# A nanobody against a Spartinivicinus marinus transglycosylase

The nanobody covered a surface made of loops, helices and a little strand on the transglycosylase SLT domain-containing protein from Spartinivicinus marinus. Much of that surface was nonpolar, with a few charged side chains and some exposed backbone.

Target sequence: MATPCHAEDIPGAYLQVAKKVGVPASVLYAIANQESRWKVPVKHVNVSRPWPWTLNVRGESRRFHTRQAAYQNLLNELKNDPNCSCDVGIMQVNWRWHKYRFRSAWDALDPMKNLVAGATYLKEMHDTTGDWQQAVKKYHSPGKTPKQLKNAAIYLKGFKQQWKKLY

Starting nanobody: QVQLQESGGGLVQPGGSLRLSCAASGRTFSRYDASWFRQAPGKEREFVAVAFWIGGGTFYADSVQGRFTVSRDDAKNTVYLQMNSLKPEDTAVYYCAIGNFGPGEESYDYWGQGTQVTVSS

Predicted starting complex, target first:
């Protein structure tokens, strides 16, 4: 039998959340890879995957080995700006606009809670657009200025490279 | 509902061997990384070994490297830990866990109840 690695490369947690929320698992996993893919920081392991201990603060990507380290870094930013435009976690959910989806910054870093929040947001973007590629664009850059539309198109291109690996 | 159940623990002399098993019900191990952790009395739970789903690789804590072997049989929905050359320091409750988010304890979605391993002369 030919290897079915594209369809069977989606990790179980993503299948579970995709089914629960009502989004395609391949789209969800490709977004997670686009947002937080990192080579697992374990010696002699050659595996890359979406990484939950990931922040982006004002364009600066930050990766941490532990949830606690990511959490302390995020708390320091929130002390200075409680509405930090900080992308948080495995789905890079923006704190300023989406913090209401979480009970706390600690919860926002929980891989499953973050994944559900990101998937739910993706579903909402699909509900308004009727199209998964448009939903993906709006997930990253929902605005309508020329710069925001250009950023959305660049994001979609990166997303398609990740998505192609699953087919 | 997923439940993981470890078995194969017991009392063994130093230098001896044990094979632990972890069986899942309600959910397959397929598409999940499978890992072993252990907790000795008065200590924090620590990572022992992982069998990654993607890529098929394994990784071991330095303290068990070369003595323990983790393996998985996804068709039987079971993960194994072969423990050789056992030392008193290996005495602990051993837990299996599955997840997709990394090797740290906070990254695992499902945990077993644990099985006691005692290495005593």
């Amino acid at each position: 039998m030919a290897t079915p690695c594209h369809a069977e490369d989606i990790p179980g947690a993503y299948l579970q959340v995709a089914k629960k929320v009502g989004v395609p698992a391949s789209v969800l996993y490709a977004i997670a890879n686009q947002e937080s893919r990192w080579k697992v920081p374990v010696k002699h392991v050659n595996v890359s995957r979406p990484w939950p201990w990931t922040l982006n603060v004002r364009g600066e990507s930050r990766r941490f080995h532990t949830r606690q380290a990511a959490y302390q870094n995020l708390l320091n930013e929130l002390k200075n700006d409680p509405n930090c435009s900080c992308d948080v976690g495995i789905m890079q959910v923006n704190w300023r606009w989406h913090k209401y989806r979480f009970r706390s910054a600690w919860d926002a870093l929980d891989p499953m809670k973050n994944l559900v929040a990101g998937a739910t947001y993706l579903k909402e973007m699909h509900d308004t657009t009727g199209d998964w590629q448009q939903a993906v664009k709006k997930y990253h850059s929902p605005g309508k200025t020329p710069k925001q539309l250009k950023n959305a198109a660049i994001y979609l291109k990166g997303f398609k490279q990740q998505w192609k690996k699953l087919y | 509902q997923v439940q993981l159940q470890e078995s194969g623990g017991g009392l063994v002399q130093p230098g001896g061997s044990l094979r632990l098993s972890c069986a899942a019900s309600g959910r397959t191990f397929s598409r999940y990384d499978a890992s072993w952790f252990r907790q000795a009395p008065g200590k924090e739970r620590e990572f022992v070994a992982v069998a990654f789903w993607i890529g098929g690789g394994t990784f071991y804590a330095d303290s068990v490297q070369g003595r323990f072997t983790v393996s998985r049989d996804d068709a039987k929905n079971t993960v194994y830990l072969q423990m050789n050359s056992l030392k008193p320091e290996d005495t602990a409750v051993y837990y299996c866990a599955i997840g997709n988010f990394g090797p740290g304890e906070e990254s695992y979605d499902y945990w077993g109840q644990g099985t006691q391993v005692t290495v005593s002369s």

All structures and outcomes here came from computation, and none was measured in an assay. Numbering runs sequentially along each chain rather than following an antibody scheme. Each step made one substitution in the working design, the best nanobody up to that point, and was compared with it.

## CDR1 and the turn around target G12

With Y32V made, the binder was predicted to grip the target more loosely than the starting design. The CDR1 tyrosine had rested against target G12, and the valine variant had no dependable pose. Glycine leaves the backbone exposed to a flat ring, which a short, branched valine probably could not replace.

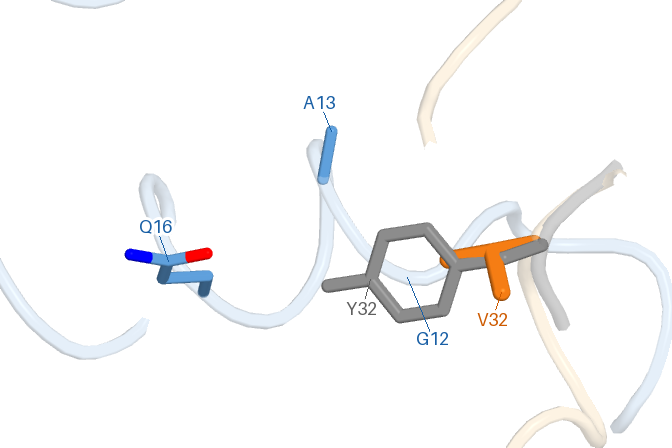
Y32V laid onto the earlier pose near target G12, A13 and Q16, with the old side chain gray, the new one orange and target residues blue. In every panel, a dashed line is a polar contact in that particular model; the discussion ignores those that don't recur across predictions.

Carrying R31T, the binder was expected to bind less readily. Binder R31 had hydrogen-bonded to the backbone of target I10, lain against P11 and L15, and made a backbone-to-backbone hydrogen bond with G12. With threonine, no reliable placement emerged, suggesting that the backbone bond alone was not enough.

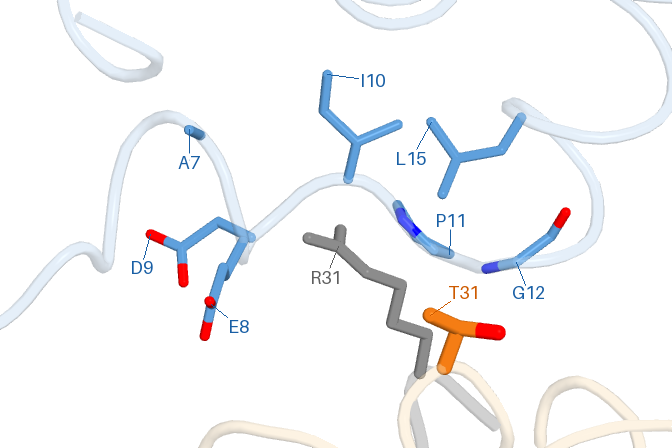
R31T laid onto the earlier pose, with target A7 through G12 and L15.

The R31M mutant looked like a step backward in the prediction, and its pose was also uncertain. Methionine keeps much of arginine's length but lacks its charged, hydrogen-bonding tip. Nonpolar reach toward target P11 and L15 therefore seemed insufficient. The working design remained the starting sequence.

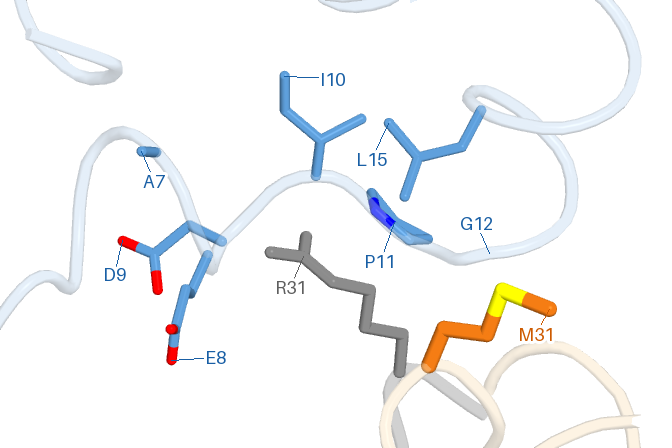
R31M laid onto the earlier pose, beside target A7 through G12 and L15.

## The end of CDR3 and the contact with target R49

D109L appeared favorable to predicted binding and was carried forward. The CDR3 aspartate had only grazed target A13 and M112, whereas leucine packed against M112, and binder R31 gained contact with target G12. A hydrocarbon side chain plausibly suited these nonpolar neighbors better than a carboxylate.

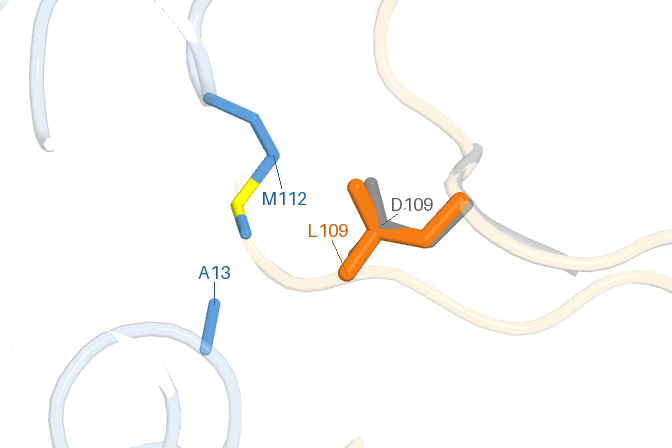
D109L with target A13 and M112.

The D33G variant's modelled binding fell far short of the working design's. Binder D33, in CDR1, had formed a salt bridge with target R49. Glycine left nothing to pair with that charge, and the binder could no longer be placed with confidence. The salt bridge probably helped fix its position.

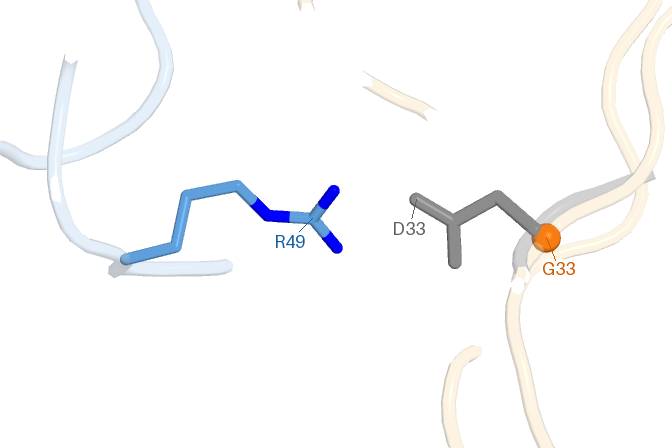
D33G laid onto the earlier pose, opposite target R49.

In predicted binding, the S107G variant was greatly improved, and it became the working design. The CDR3 serine had no consistent target contact, and glycine merely brushed target W53. Elsewhere, binder Y32 gained a hydrogen bond to the backbone of target G12. These changes hardly explained so large an effect, though glycine may have let the loop adopt a better shape.

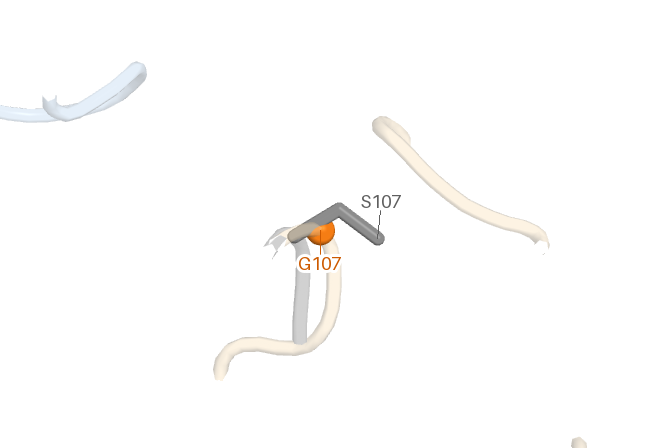
S107G, with no target residue close enough to be drawn.

Once Y110N was made, the computed grip on the target loosened. The tyrosine at the end of CDR3 had hydrogen-bonded to target Q16, while asparagine made no lasting contact. Asparagine can form hydrogen bonds too, but it was probably too short to reach this partner.

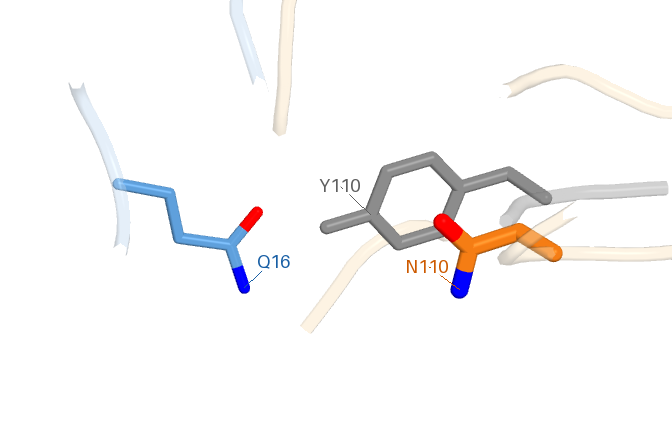
Y110N with target Q16.

## Loop contacts on either side of the site

With R31N, the binder was predicted to bind much less readily. In the working design, the arginine hydrogen-bonded to the backbone of target E8 and I10 and packed on E8 and L15. Asparagine kept the I10 bond and the backbone pairing with G12, and touched P11, but lost E8 and L15. Binder N100 also lost its bond to target R49, and binder F101 its contact with target P52. Taken with threonine and methionine, this suggested that the position needed both length and a polar, perhaps positively charged, tip.

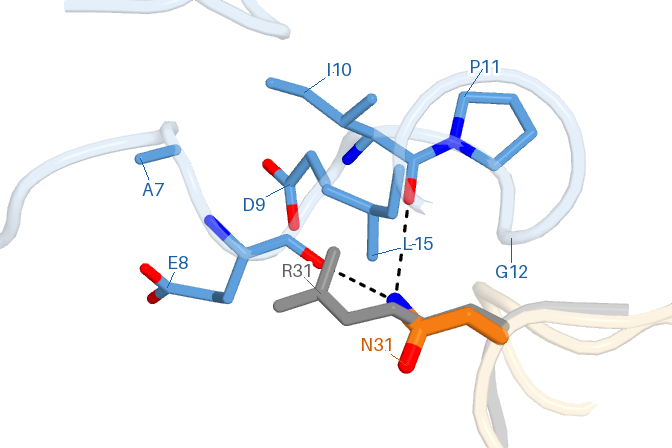
R31N with target A7 through G12 and L15.

The F59V mutant looked like an improvement in the model and was kept. The CDR2 phenylalanine had packed against target V42 and V45, and valine retained only V45. Losing a contact did not explain the gain, although a smaller nonpolar group may have fitted more easily beside this target loop.

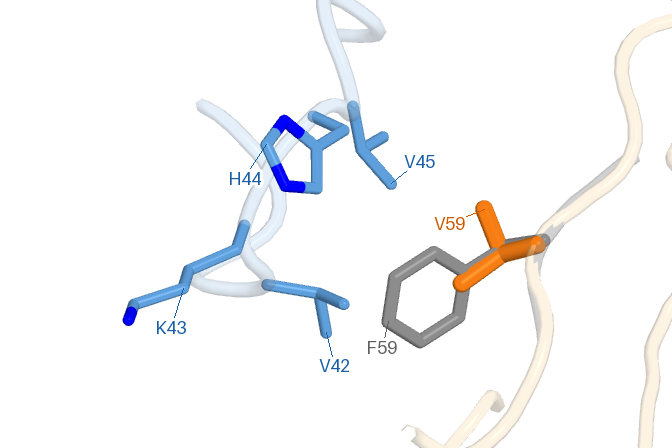
F59V with target V42, K43, H44 and V45.

E106Y appeared strongly unfavorable to predicted binding. The CDR3 glutamate had lain against target W53 and R67, but tyrosine found no stable contact. Binder G102 lost its backbone hydrogen bond to target R49, and binder P103 lost target V42. An acidic group probably suited the neighborhood of R67, and the bulky ring may have disturbed the loop.

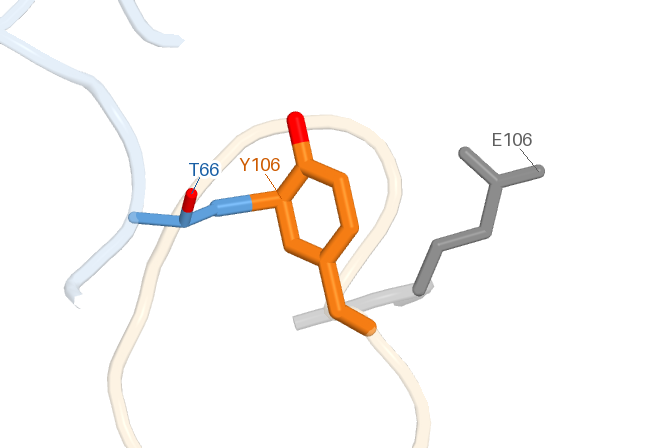
E106Y near target T66, with the old binder laid onto the new pose.

The N100Q variant underperformed the working design by a wide margin in predicted binding. Like asparagine, glutamine at this CDR3 position packed on target P11 and A13, hydrogen-bonded to the backbone of G12 and A13, and bonded through its own backbone to R49. Binder F52 gained contact with target R49, but binder I54 lost target D9 and binder F101 lost target Y14. The preserved local contacts offered no explanation, though the extra methylene may have shifted the neighboring F101.

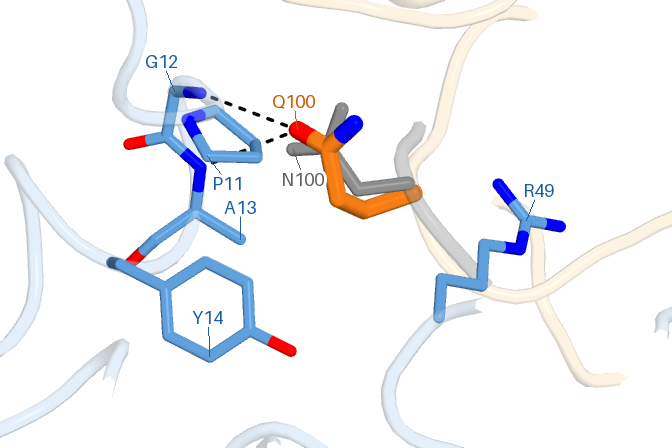
N100Q with target P11, G12, A13, Y14 and R49.

In computed binding, the D33W variant was badly impaired. Tryptophan gave up the salt bridge with target R49 and packed on V47 instead. Binder F52 lost target V45, binder W53 lost target I10, and binder G102 lost its backbone bond to R49. Since both glycine and tryptophan fared poorly, the missing negative charge was the likeliest common cause.

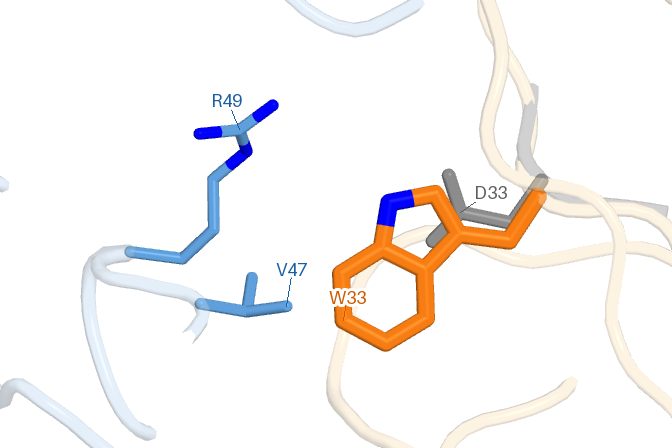
D33W with target V47 and R49.

With F101V made, the binder was expected to hold the target far more loosely. This CDR3 phenylalanine had sat among target A13, Y14, P52, I90, P111, M112 and L115, and the valine variant gave no trustworthy pose. The ring apparently anchored the binder in a hydrophobic pocket that valine was too small to fill.

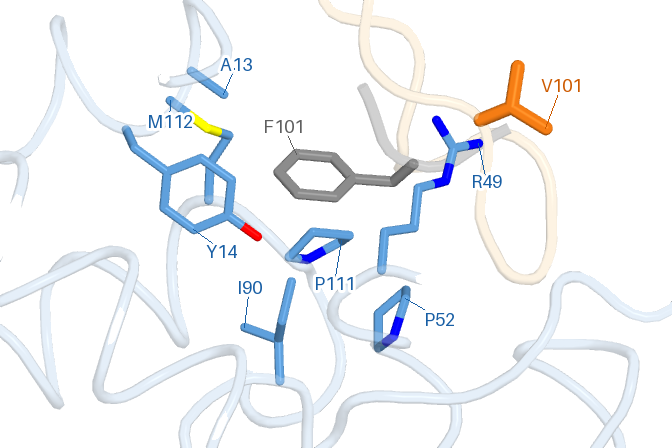
F101V laid onto the earlier pose, among target A13, Y14, R49, P52, I90, P111 and M112.

## The CDR2 turn and the patch at target M112

Carrying I54G, the binder was predicted to bind more readily, and the substitution joined the working design. The CDR2 isoleucine had packed against target D9, while glycine made no persistent contact. Removing a hydrophobic group from beside a carboxylate may have helped, as may extra freedom in the turn, but no new contact accounted for the result.

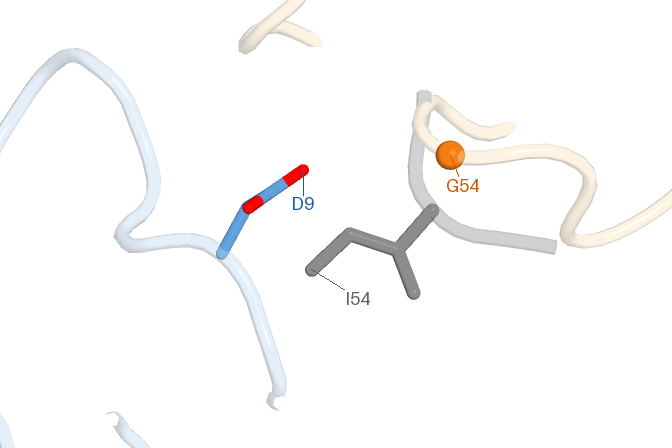
I54G with target D9.

The G56P mutant looked like a wash in the prediction and was not kept. The CDR2 glycine had only skimmed target V45, whereas proline packed on V45 and V47. Binder R31 gained a hydrogen bond to the backbone of target E8, and binder V59 gained target K43. However, binder F52 and V59 both lost target V45, and binder P103 lost target V40. The gains and losses seemed to cancel.

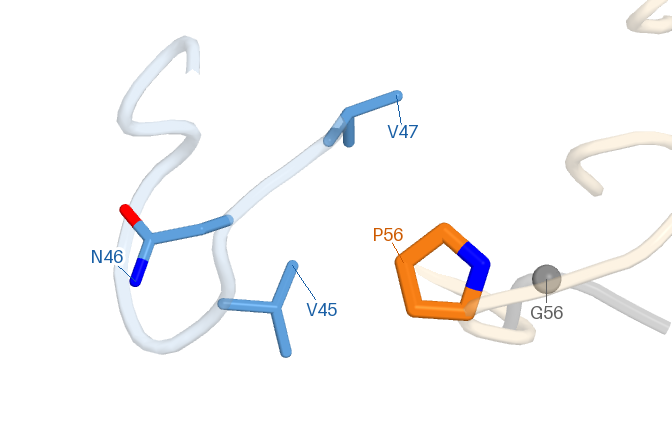
G56P with target V45, N46 and V47.

L109A appeared unfavorable to modelled binding, so leucine stayed. Alanine gave up the packing on target M112 and had no regular contact of its own. Binder R27 also lost target Q16, and binder P103 lost target V40. With aspartate and alanine both behind leucine, the position seemed to need a nonpolar side chain long enough to reach M112.

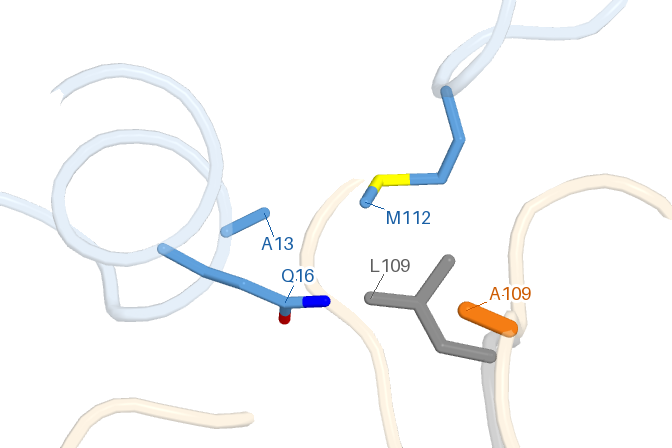
L109A with target A13, Q16 and M112.

## The assembled interface

The best design overall carried I54G/F59V/S107G/D109L. It was predicted to bind far better than the starting nanobody, with a confidently modelled interface.

Final nanobody: QVQLQESGGGLVQPGGSLRLSCAASGRTFSRYDASWFRQAPGKEREFVAVAFWGGGGTVYADSVQGRFTVSRDDAKNTVYLQMNSLKPEDTAVYYCAIGNFGPGEEGYLYWGQGTQVTVSS

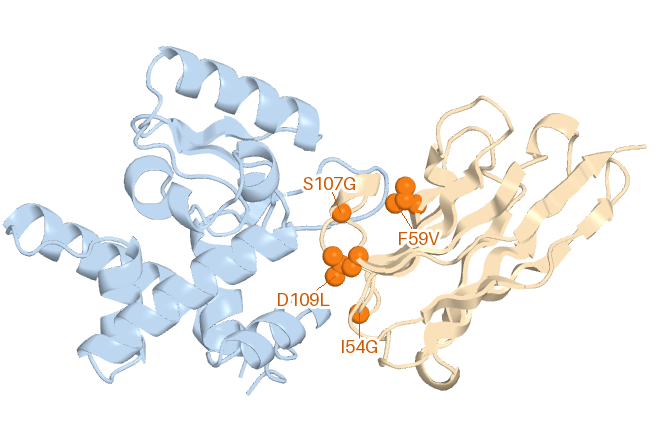
The whole final complex, with the target pale blue, the binder pale orange and the side chains that differ from the start as orange spheres.

The predictions favored a large aromatic side chain at binder position 101, filling the pocket around target Y14, I90 and L115, and an aspartate at 33 paired with target R49. Along the target's backbone from I10 to A13, they favored the binder's long, charged R31, aromatic Y32 and compact amide N100. Farther out, they preferred binder E106 near target W53 and R67, binder Y110 reaching target Q16, and a sizable nonpolar group at binder 109 against target M112. Binder F52, W53 and P103 also packed on the target but were never varied.

At binder positions 54, 59 and 107, the predictions favored smaller residues: glycine, valine and glycine, respectively. They argued against shrinking the aromatics at 32, 101 and 110, removing the charges at 31, 33 and 106, or lengthening N100 by even one carbon. Added contacts were a poor guide on their own, since packing gained at one position could come with losses elsewhere.